Scientist: The surface our nanobody covers, on a DUF5615 domain-containing protein from Terriglobia, is a patch of helices and loops mixing nonpolar and charged side chains.

The target is: MIALLLDQGLAPGAAAILRERGFDAIHVIEIGLDRADDSDILAAARLQNRTCVTLDHDFHTHLAVAGQGRPSVILLRIEGLVAAEQADLIGSICINCDALLTEGAAVSADGRSLRVRRLPLR

The starting nanobody, numbered sequentially along its chain, is: QVQLVESGGGLVQAGDSLRLSCAASGRTSSIAVMGWFRQAPGKERERVASINWRTGSTDYADSVKGRFTISRDNAKRTLYLQMNTLKPEDTAVYYCAAATKSLEQYWGQGTQVTVSS

This is the structural model for those sequences.
């Protein structure tokens, strides 16, 4: 099961709910990165072998510029979800995409569909 | 490229302290985060502590909180791990690691820490 790092766009409570459900999930506030730049968050995810979860489209741009096979990123393209709904969606993506996220992938989800691109991007 | 070289490991008794150092060389201006990891025989490598290189924000595994302190000296491009109140379960090879702003990852070769009763 992949490990997760939720960025500041996600509710800290979503990480807690995911942990209650058996996922290895932490939120950036728990490791002092709640005010960190995107590149710092991605570097921390890389170092800790975690998949980053974000609402920020710029994370995929950072992956493309970096040209690396890790970290994987899940971009949620749906807003207004409460912590439990965020946890549900993230958990579903992890289950459905476990192998791809383990190997290195950029995943985009809008609540009804997933787009998956294997890393490195371009 | 970044090269990382650890030092300061050794054999100590339970309750003792050790300080590990990790000298970084090469293109060190690109480092975004550094950390210490450890691997005991027969176990998976685990995170011990990490530090954001730009801001100095730190993070610790629960098993070492209050006993270990990660720190950096930016001028010397050196990462430190102060390990106090050592326990036999801290016995492991300790690795220094870095991730860059371009998401490259580098590892040292490791230094052995052995804590006897």
């Amino acid at each position: 099961m992949i490990a997760l790092l939720l960025d500041q766009g996600l509710a800290p409570g979503a990480a807690a709910i995911l942990r209650e459900r058996g996922f290895d999930a932490i939120h950036v506030i728990e490791i002092g990165l709640d005010r960190a730049d995107d590149s710092d968050i991605l570097a921390a995810a890389r170092l800790q072998n975690r998949t980053c979860v974000t609402l920020d489209h710029d994370f995929h741009t950072h992956l493309a510029v970096a040209g690396q096979g890790r970290p994987s990123v899940i971009l949620l393209r749906i807003e207004g979800l409460v912590a439990a709904e965020q946890a549900d969606l993230i958990g579903s993506i992890c289950i459905n995409c476990d192998a791809l996220l383990t190997e290195g992938a950029a995943v985009s989800a809008d609540g009804r569909s997933l787009r998956v691109r294997r890393l490195p991007l371009r | 490229q970044v090269q990382l070289v650890e030092s300061g490991g050794g054999l100590v008794q339970a309750g003792d302290s050790l300080r590990l150092s990790c000298a970084a060389s090469g293109r060190t201006s690109s480092i975004a985060v550094m950390g210490w990891f450890r691997q005991a025989p027969g176990k998976e490598r685990e995170r011990v502590a990490s530090i954001n290189w730009r801001t100095g924000s730190t993070d610790y595994a629960d098993s070492v909180k209050g006993r270990f302190t990660i720190s950096r000296d930016n001028a010397k491009r050196t990462l430190y791990l102060q390990m106090n109140t050592l326990k036999p379960e801290d016995t492991a090879v300790y690795y220094c690691a870095a991730a860059t702003k371009s998401l490259e990852q580098y590892w040292g070769q490791g230094t052995q820490v052995t804590v006897s009763s």

Colleague: The structures, and whether each change raises or lowers binding, are computed and have not been checked by measurement. We compare each mutant with the best design so far.

Scientist: In CDR2, S57 hydrogen-bonds to the backbone of target G32. Would S57R tighten or loosen the predicted grip?

Colleague: Loosen it. Arginine keeps that bond and rests against G32, but binder N52 loses target L33. The longer side chain may unsettle the loop.

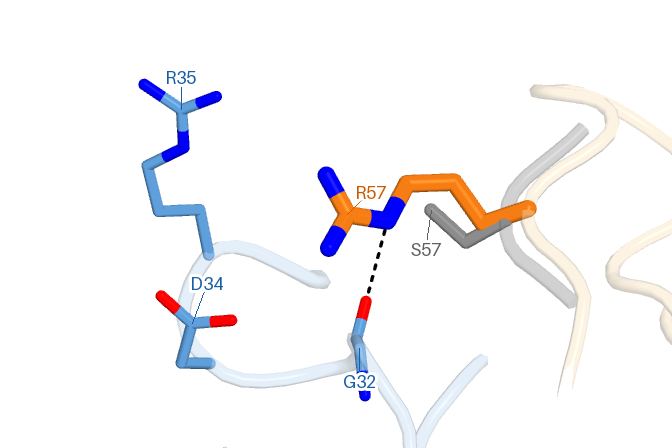
S57R near target G32, D34 and R35, with the old side chain gray, the new one orange and target residues blue. Only one of the repeated predictions is pictured each time, with dashes for its possible hydrogen bonds; a bond that most other predictions lack is treated as absent in the text.

Scientist: G35 in CDR1 grazes target L47, D59 in CDR2 meets target I31, and A99 in CDR3 sits against target A43, R46 and L47. Does G35M+D59M+A99E weaken or strengthen the predicted association?

Colleague: Weakens it greatly, leaving no reliable pose. Crowding near target L47 is plausible, but no single change can be blamed.

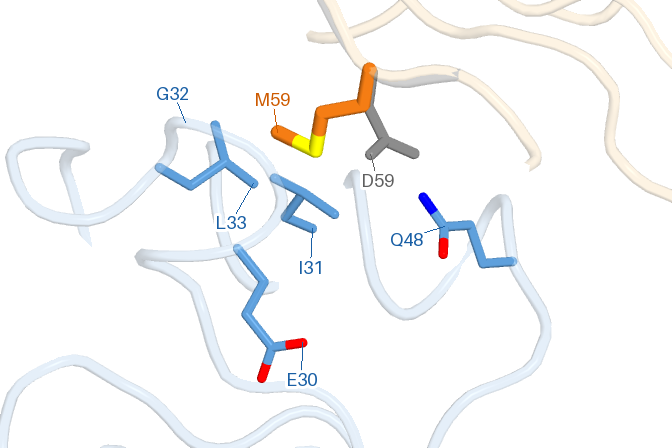
D59M laid onto the earlier design's pose, near target I31, G32 and Q48.

Scientist: T100 in CDR3 just brushes target A43. Rate T100N: helps, hurts, or neutral?

Colleague: Neutral, by prediction. Asparagine is equally peripheral, so there is probably little to gain or lose.

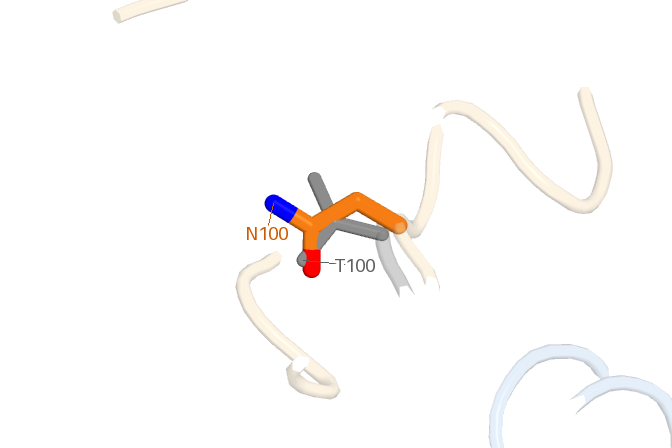
T100N, with no target residue close enough to draw.

Scientist: R54 in CDR2 forms salt bridges with target D37 and D40. Is R54Y a predicted improvement?

Colleague: No, a large step backward, without a dependable pose. Tyrosine brings a bulky ring and no positive charge, which probably suits this acidic spot poorly.

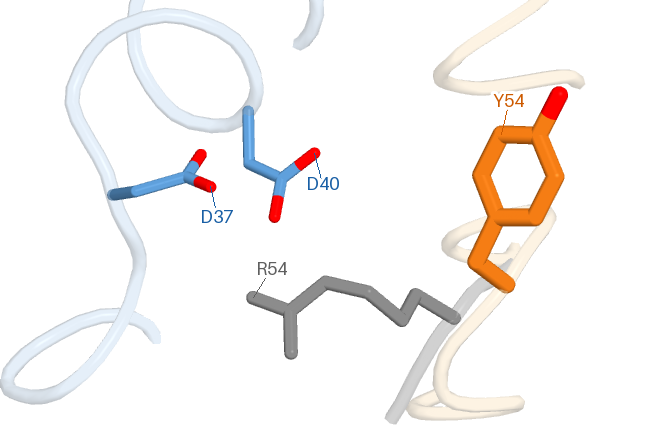
R54Y beside target D37 and D40.

Scientist: V33 in CDR1 contacts target A43 and L47, while T55 in CDR2 has no steady partner. Q105 in CDR3 lies against target R46 and L47 and hydrogen-bonds to their backbone. Would V33I+T55S+Q105L tighten or loosen the modelled grip?

Colleague: Tighten it, so this becomes the best design so far. Isoleucine also reaches target A44, S55 stays unengaged, and leucine keeps both neighbors without the hydrogen bonds. Binder S57 settles against target G32, while binder R54 loses its bridge to D37. Fuller nonpolar packing may explain the gain, though the changes came together.

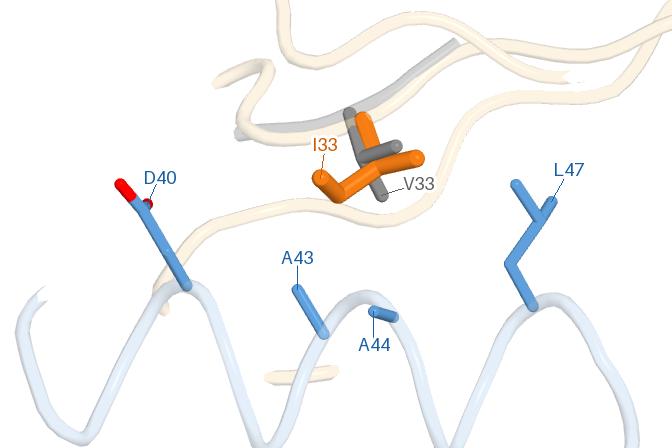
V33I among target D40, A43, A44 and L47.

Scientist: E104 in CDR3 only skims target Q68. Does E104G weaken or strengthen the computed association?

Colleague: Does neither. Glycine remains marginal there, and binder N52 picks up a hydrogen bond to target D40. The glutamate seems dispensable, but the change isn't kept.

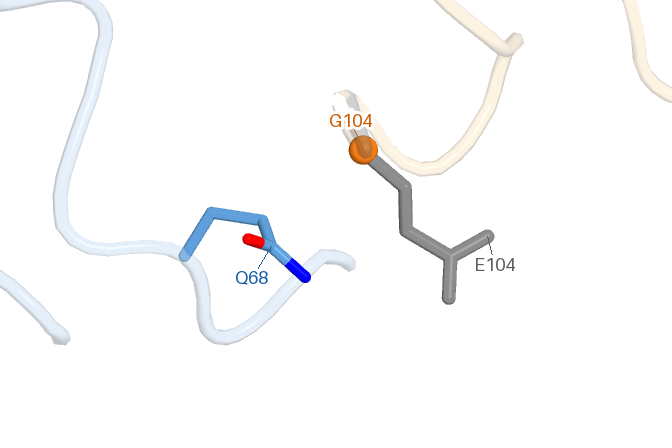
E104G near target Q68.

Scientist: Our I33 covers target A43, A44 and L47, our G35 grazes L47, and our A99 meets A43, R46 and L47. How would you rate I33L+G35W+A99M?

Colleague: It is predicted to hurt badly, and no convincing pose emerges. All three face the same helix, where there may be no room for so much bulk.

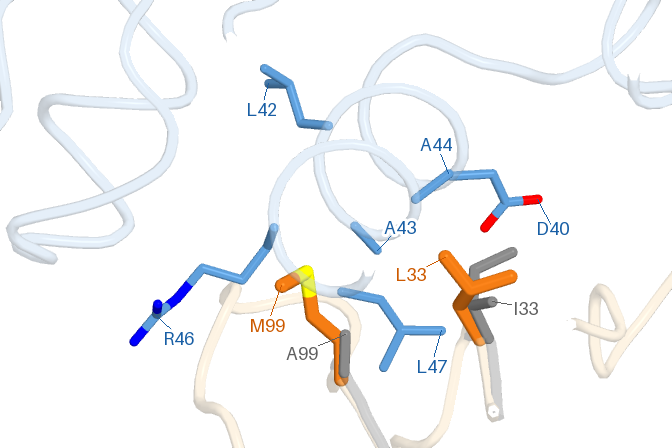
I33L and A99M laid onto the earlier design's pose, near target A43, A44, R46 and L47.

Scientist: Our S57 touches and hydrogen-bonds to target G32. Our A97 and E104 lie at the fringes of target L47 and Q68, respectively. Is S57F+A97V+E104N expected to improve binding?

Colleague: No, it's a step backward. Phenylalanine spreads over target E30, I31 and G32, valine meets L47, and asparagine hydrogen-bonds to Q68. But the bond to G32 goes, and binder A99 loses target R46. Both mutants with a large residue at 57 fare worse, hinting that small suits it.

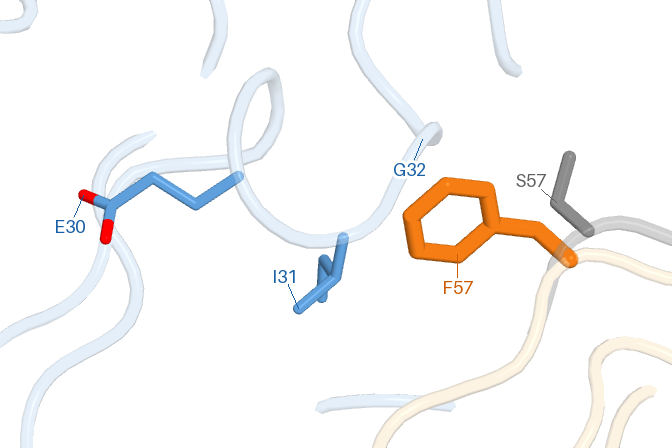
S57F beside target E30, I31 and G32.

Scientist: K101 in CDR3 forms a salt bridge with target D40. Would K101Y tighten or loosen the predicted grip?

Colleague: Loosen it sharply, and the pose becomes uncertain. As at binder position 54, tyrosine probably cannot stand in for a flexible, positive side chain beside aspartate.

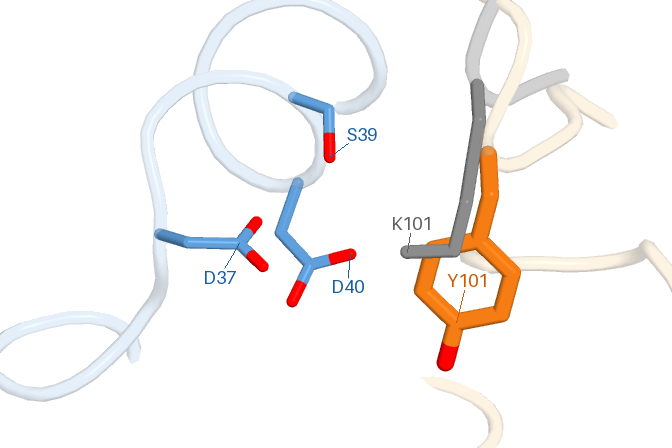
K101Y near target D37, S39 and D40.

Scientist: Our L105 rests against target R46 and L47. Does L105I weaken or strengthen the modelled association?

Colleague: Neither, so leucine stays. Isoleucine keeps both contacts, as suits a similarly sized nonpolar residue. Binder N52 and R54 gain polar links to target D40 and D37, respectively, while binder A99 loses R46.

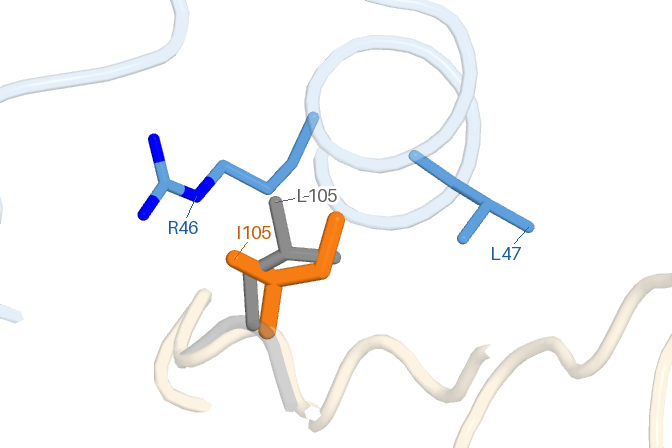
L105I against target R46 and L47.

Scientist: Our I33 lies on target A43, A44 and L47, our G35 is just within reach of L47, and our D59 meets I31. Does I33L+G35T+D59H help or hurt?

Colleague: It is predicted to hurt severely, with no trustworthy pose. Every replacement of binder G35 has gone this way, suggesting tight space, but each came with other changes.

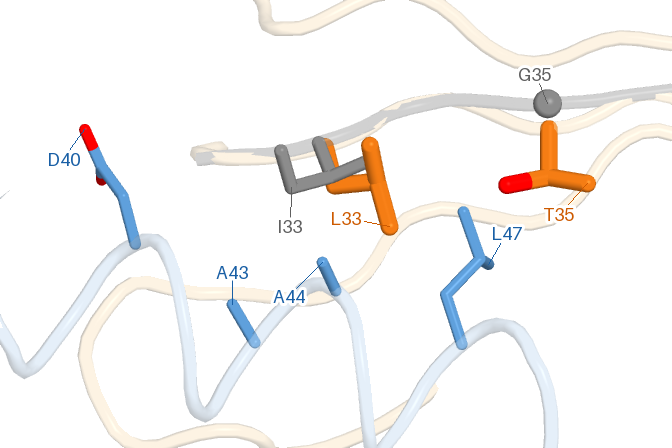
I33L and G35T laid onto the earlier design's pose, near target A43, A44 and L47.

Scientist: In CDR3, S102 brushes target A66 and Q68. L103 nestles among target L42, A43, A66, Q68 and P71, with a backbone hydrogen bond to R46, and L105 covers target R46 and L47. Is S102D+L103G+L105I a predicted improvement?

Colleague: No, a long step backward, and the binder cannot be placed reliably. L105I alone is neutral, which points toward the other two. Glycine would empty a largely nonpolar pocket, though the aspartate could also matter.

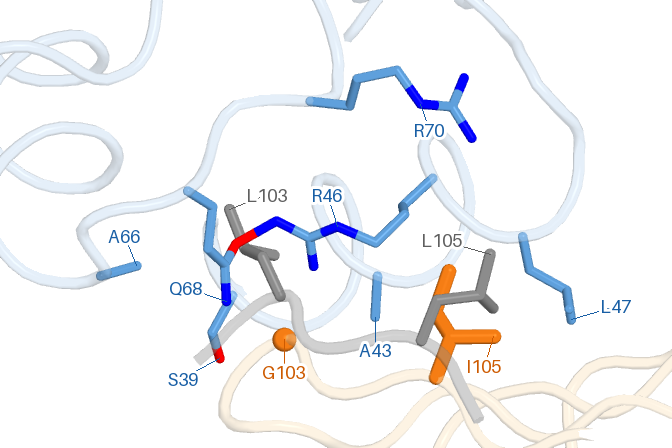
L103G and L105I near target A43, R46, L47, A66 and Q68.

Scientist: N52 in CDR2 contacts target L33. Would N52M tighten or loosen the computed grip?

Colleague: Tighten it, making this the best design so far. Methionine keeps target L33 and also lies against D40. Its flexible, nonpolar chain probably fills the space between them better.

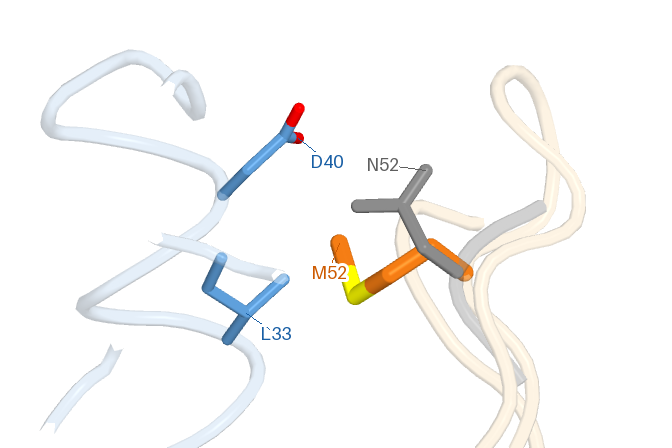
N52M beside target L33 and D40.

Scientist: Back to our L105, on target R46 and L47. Does L105N weaken or strengthen the predicted association?

Colleague: Weakens it. Asparagine keeps R46 but loses L47, probably because a small polar amide is a poor partner for leucine.

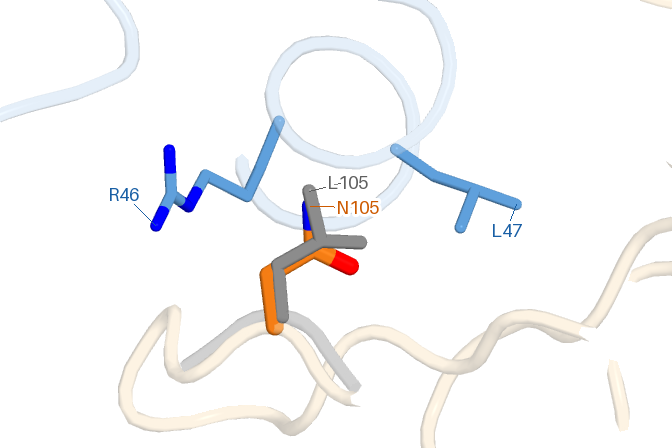
L105N near target R46 and L47.

Scientist: A32 in CDR1 lightly touches target D40 and A43, our E104 skims Q68, and our L105 covers R46 and L47. What's your rating for A32I+E104Y+L105V?

Colleague: It is expected to hurt. Isoleucine presses against target D40 and A43, tyrosine stays marginal, and valine keeps both partners. Binder K101 gains target S39, but binder A99 loses A43 and R46. CDR3 may sit less snugly, though the responsible change is unclear.

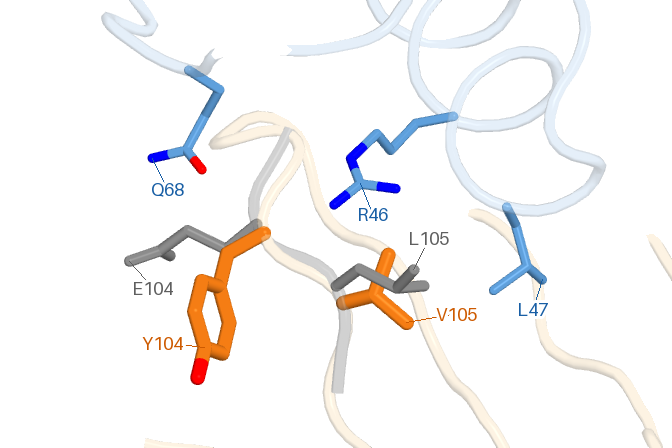
L105V and E104Y near target R46, L47 and Q68.

Scientist: Our I33 meets target A43, A44 and L47, our M52 spans target L33 and D40, and our S102 grazes A66 and Q68. Is I33V+M52N+S102D a predicted improvement?

Colleague: No, a major step backward. Valine loses target A44, asparagine loses the packing against D40, and aspartate remains peripheral. Binder R54 regains salt bridges to target D37 and D40, yet that doesn't compensate. Lost packing is a likely contributor, and S102D may add to it.

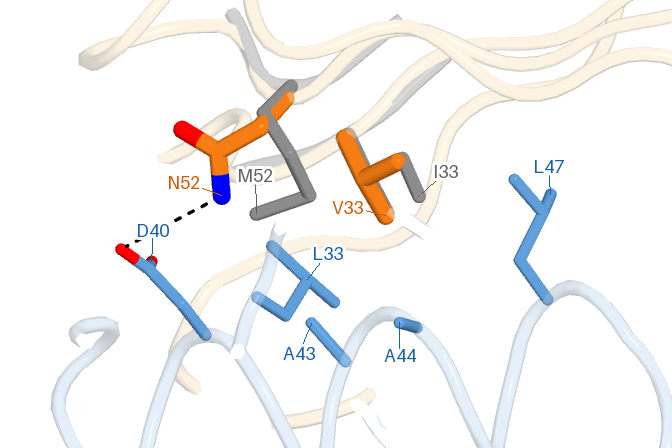
I33V and M52N near target L33, D40, A43, A44 and L47.

Scientist: Our A32 sits at the edge of target D40 and A43. Would A32L tighten or loosen the modelled grip?

Colleague: Neither, likely, so alanine stays. Leucine lies against target S39 and A43, and the contacts don't explain why that brings no gain.

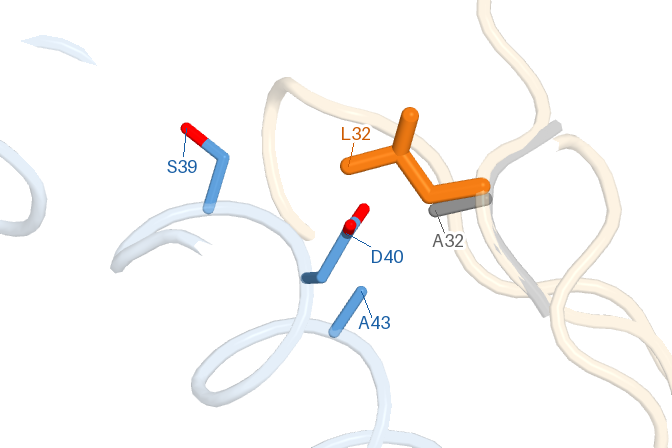
A32L near target S39, D40 and A43.

Scientist: Which design comes out best overall?

Colleague: The one carrying V33I+N52M+T55S+Q105L. It has a confidently modelled interface and is predicted to bind far better than the start.

Its sequence is: QVQLVESGGGLVQAGDSLRLSCAASGRTSSIAIMGWFRQAPGKERERVASIMWRSGSTDYADSVKGRFTISRDNAKRTLYLQMNTLKPEDTAVYYCAAATKSLELYWGQGTQVTVSS

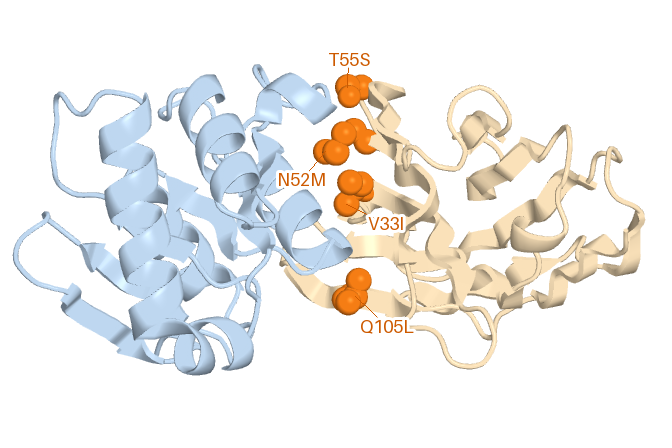
The final complex, with the target pale blue, the binder pale orange and side chains that differ from the start as orange spheres.

Scientist: So what does this target want from a binder?

Colleague: The predictions favor well-fitted nonpolar cover for the helix bearing target A43, A44, R46 and L47. On the binder, that means isoleucine at 33, a small alanine at 99 and leucine or isoleucine at 105, with framework F37 also meeting target L47. They favor keeping binder L103 in its pocket, and methionine at 52 across target L33 and D40. At the edges, binder S57, D59 and R47 meet target G32, I31 and Q48, respectively.

They also favor keeping binder R54 and K101 near the target's aspartates. Tyrosine at either fares very poorly, although their salt bridges are not steady features of the final model. Avoid bulk at binder position 57 and asparagine at 105. Be wary of enlarging binder G35 or A99, stripping L103 or introducing S102D, though those appear only in combinations. Extra contacts alone do not ensure better predicted binding.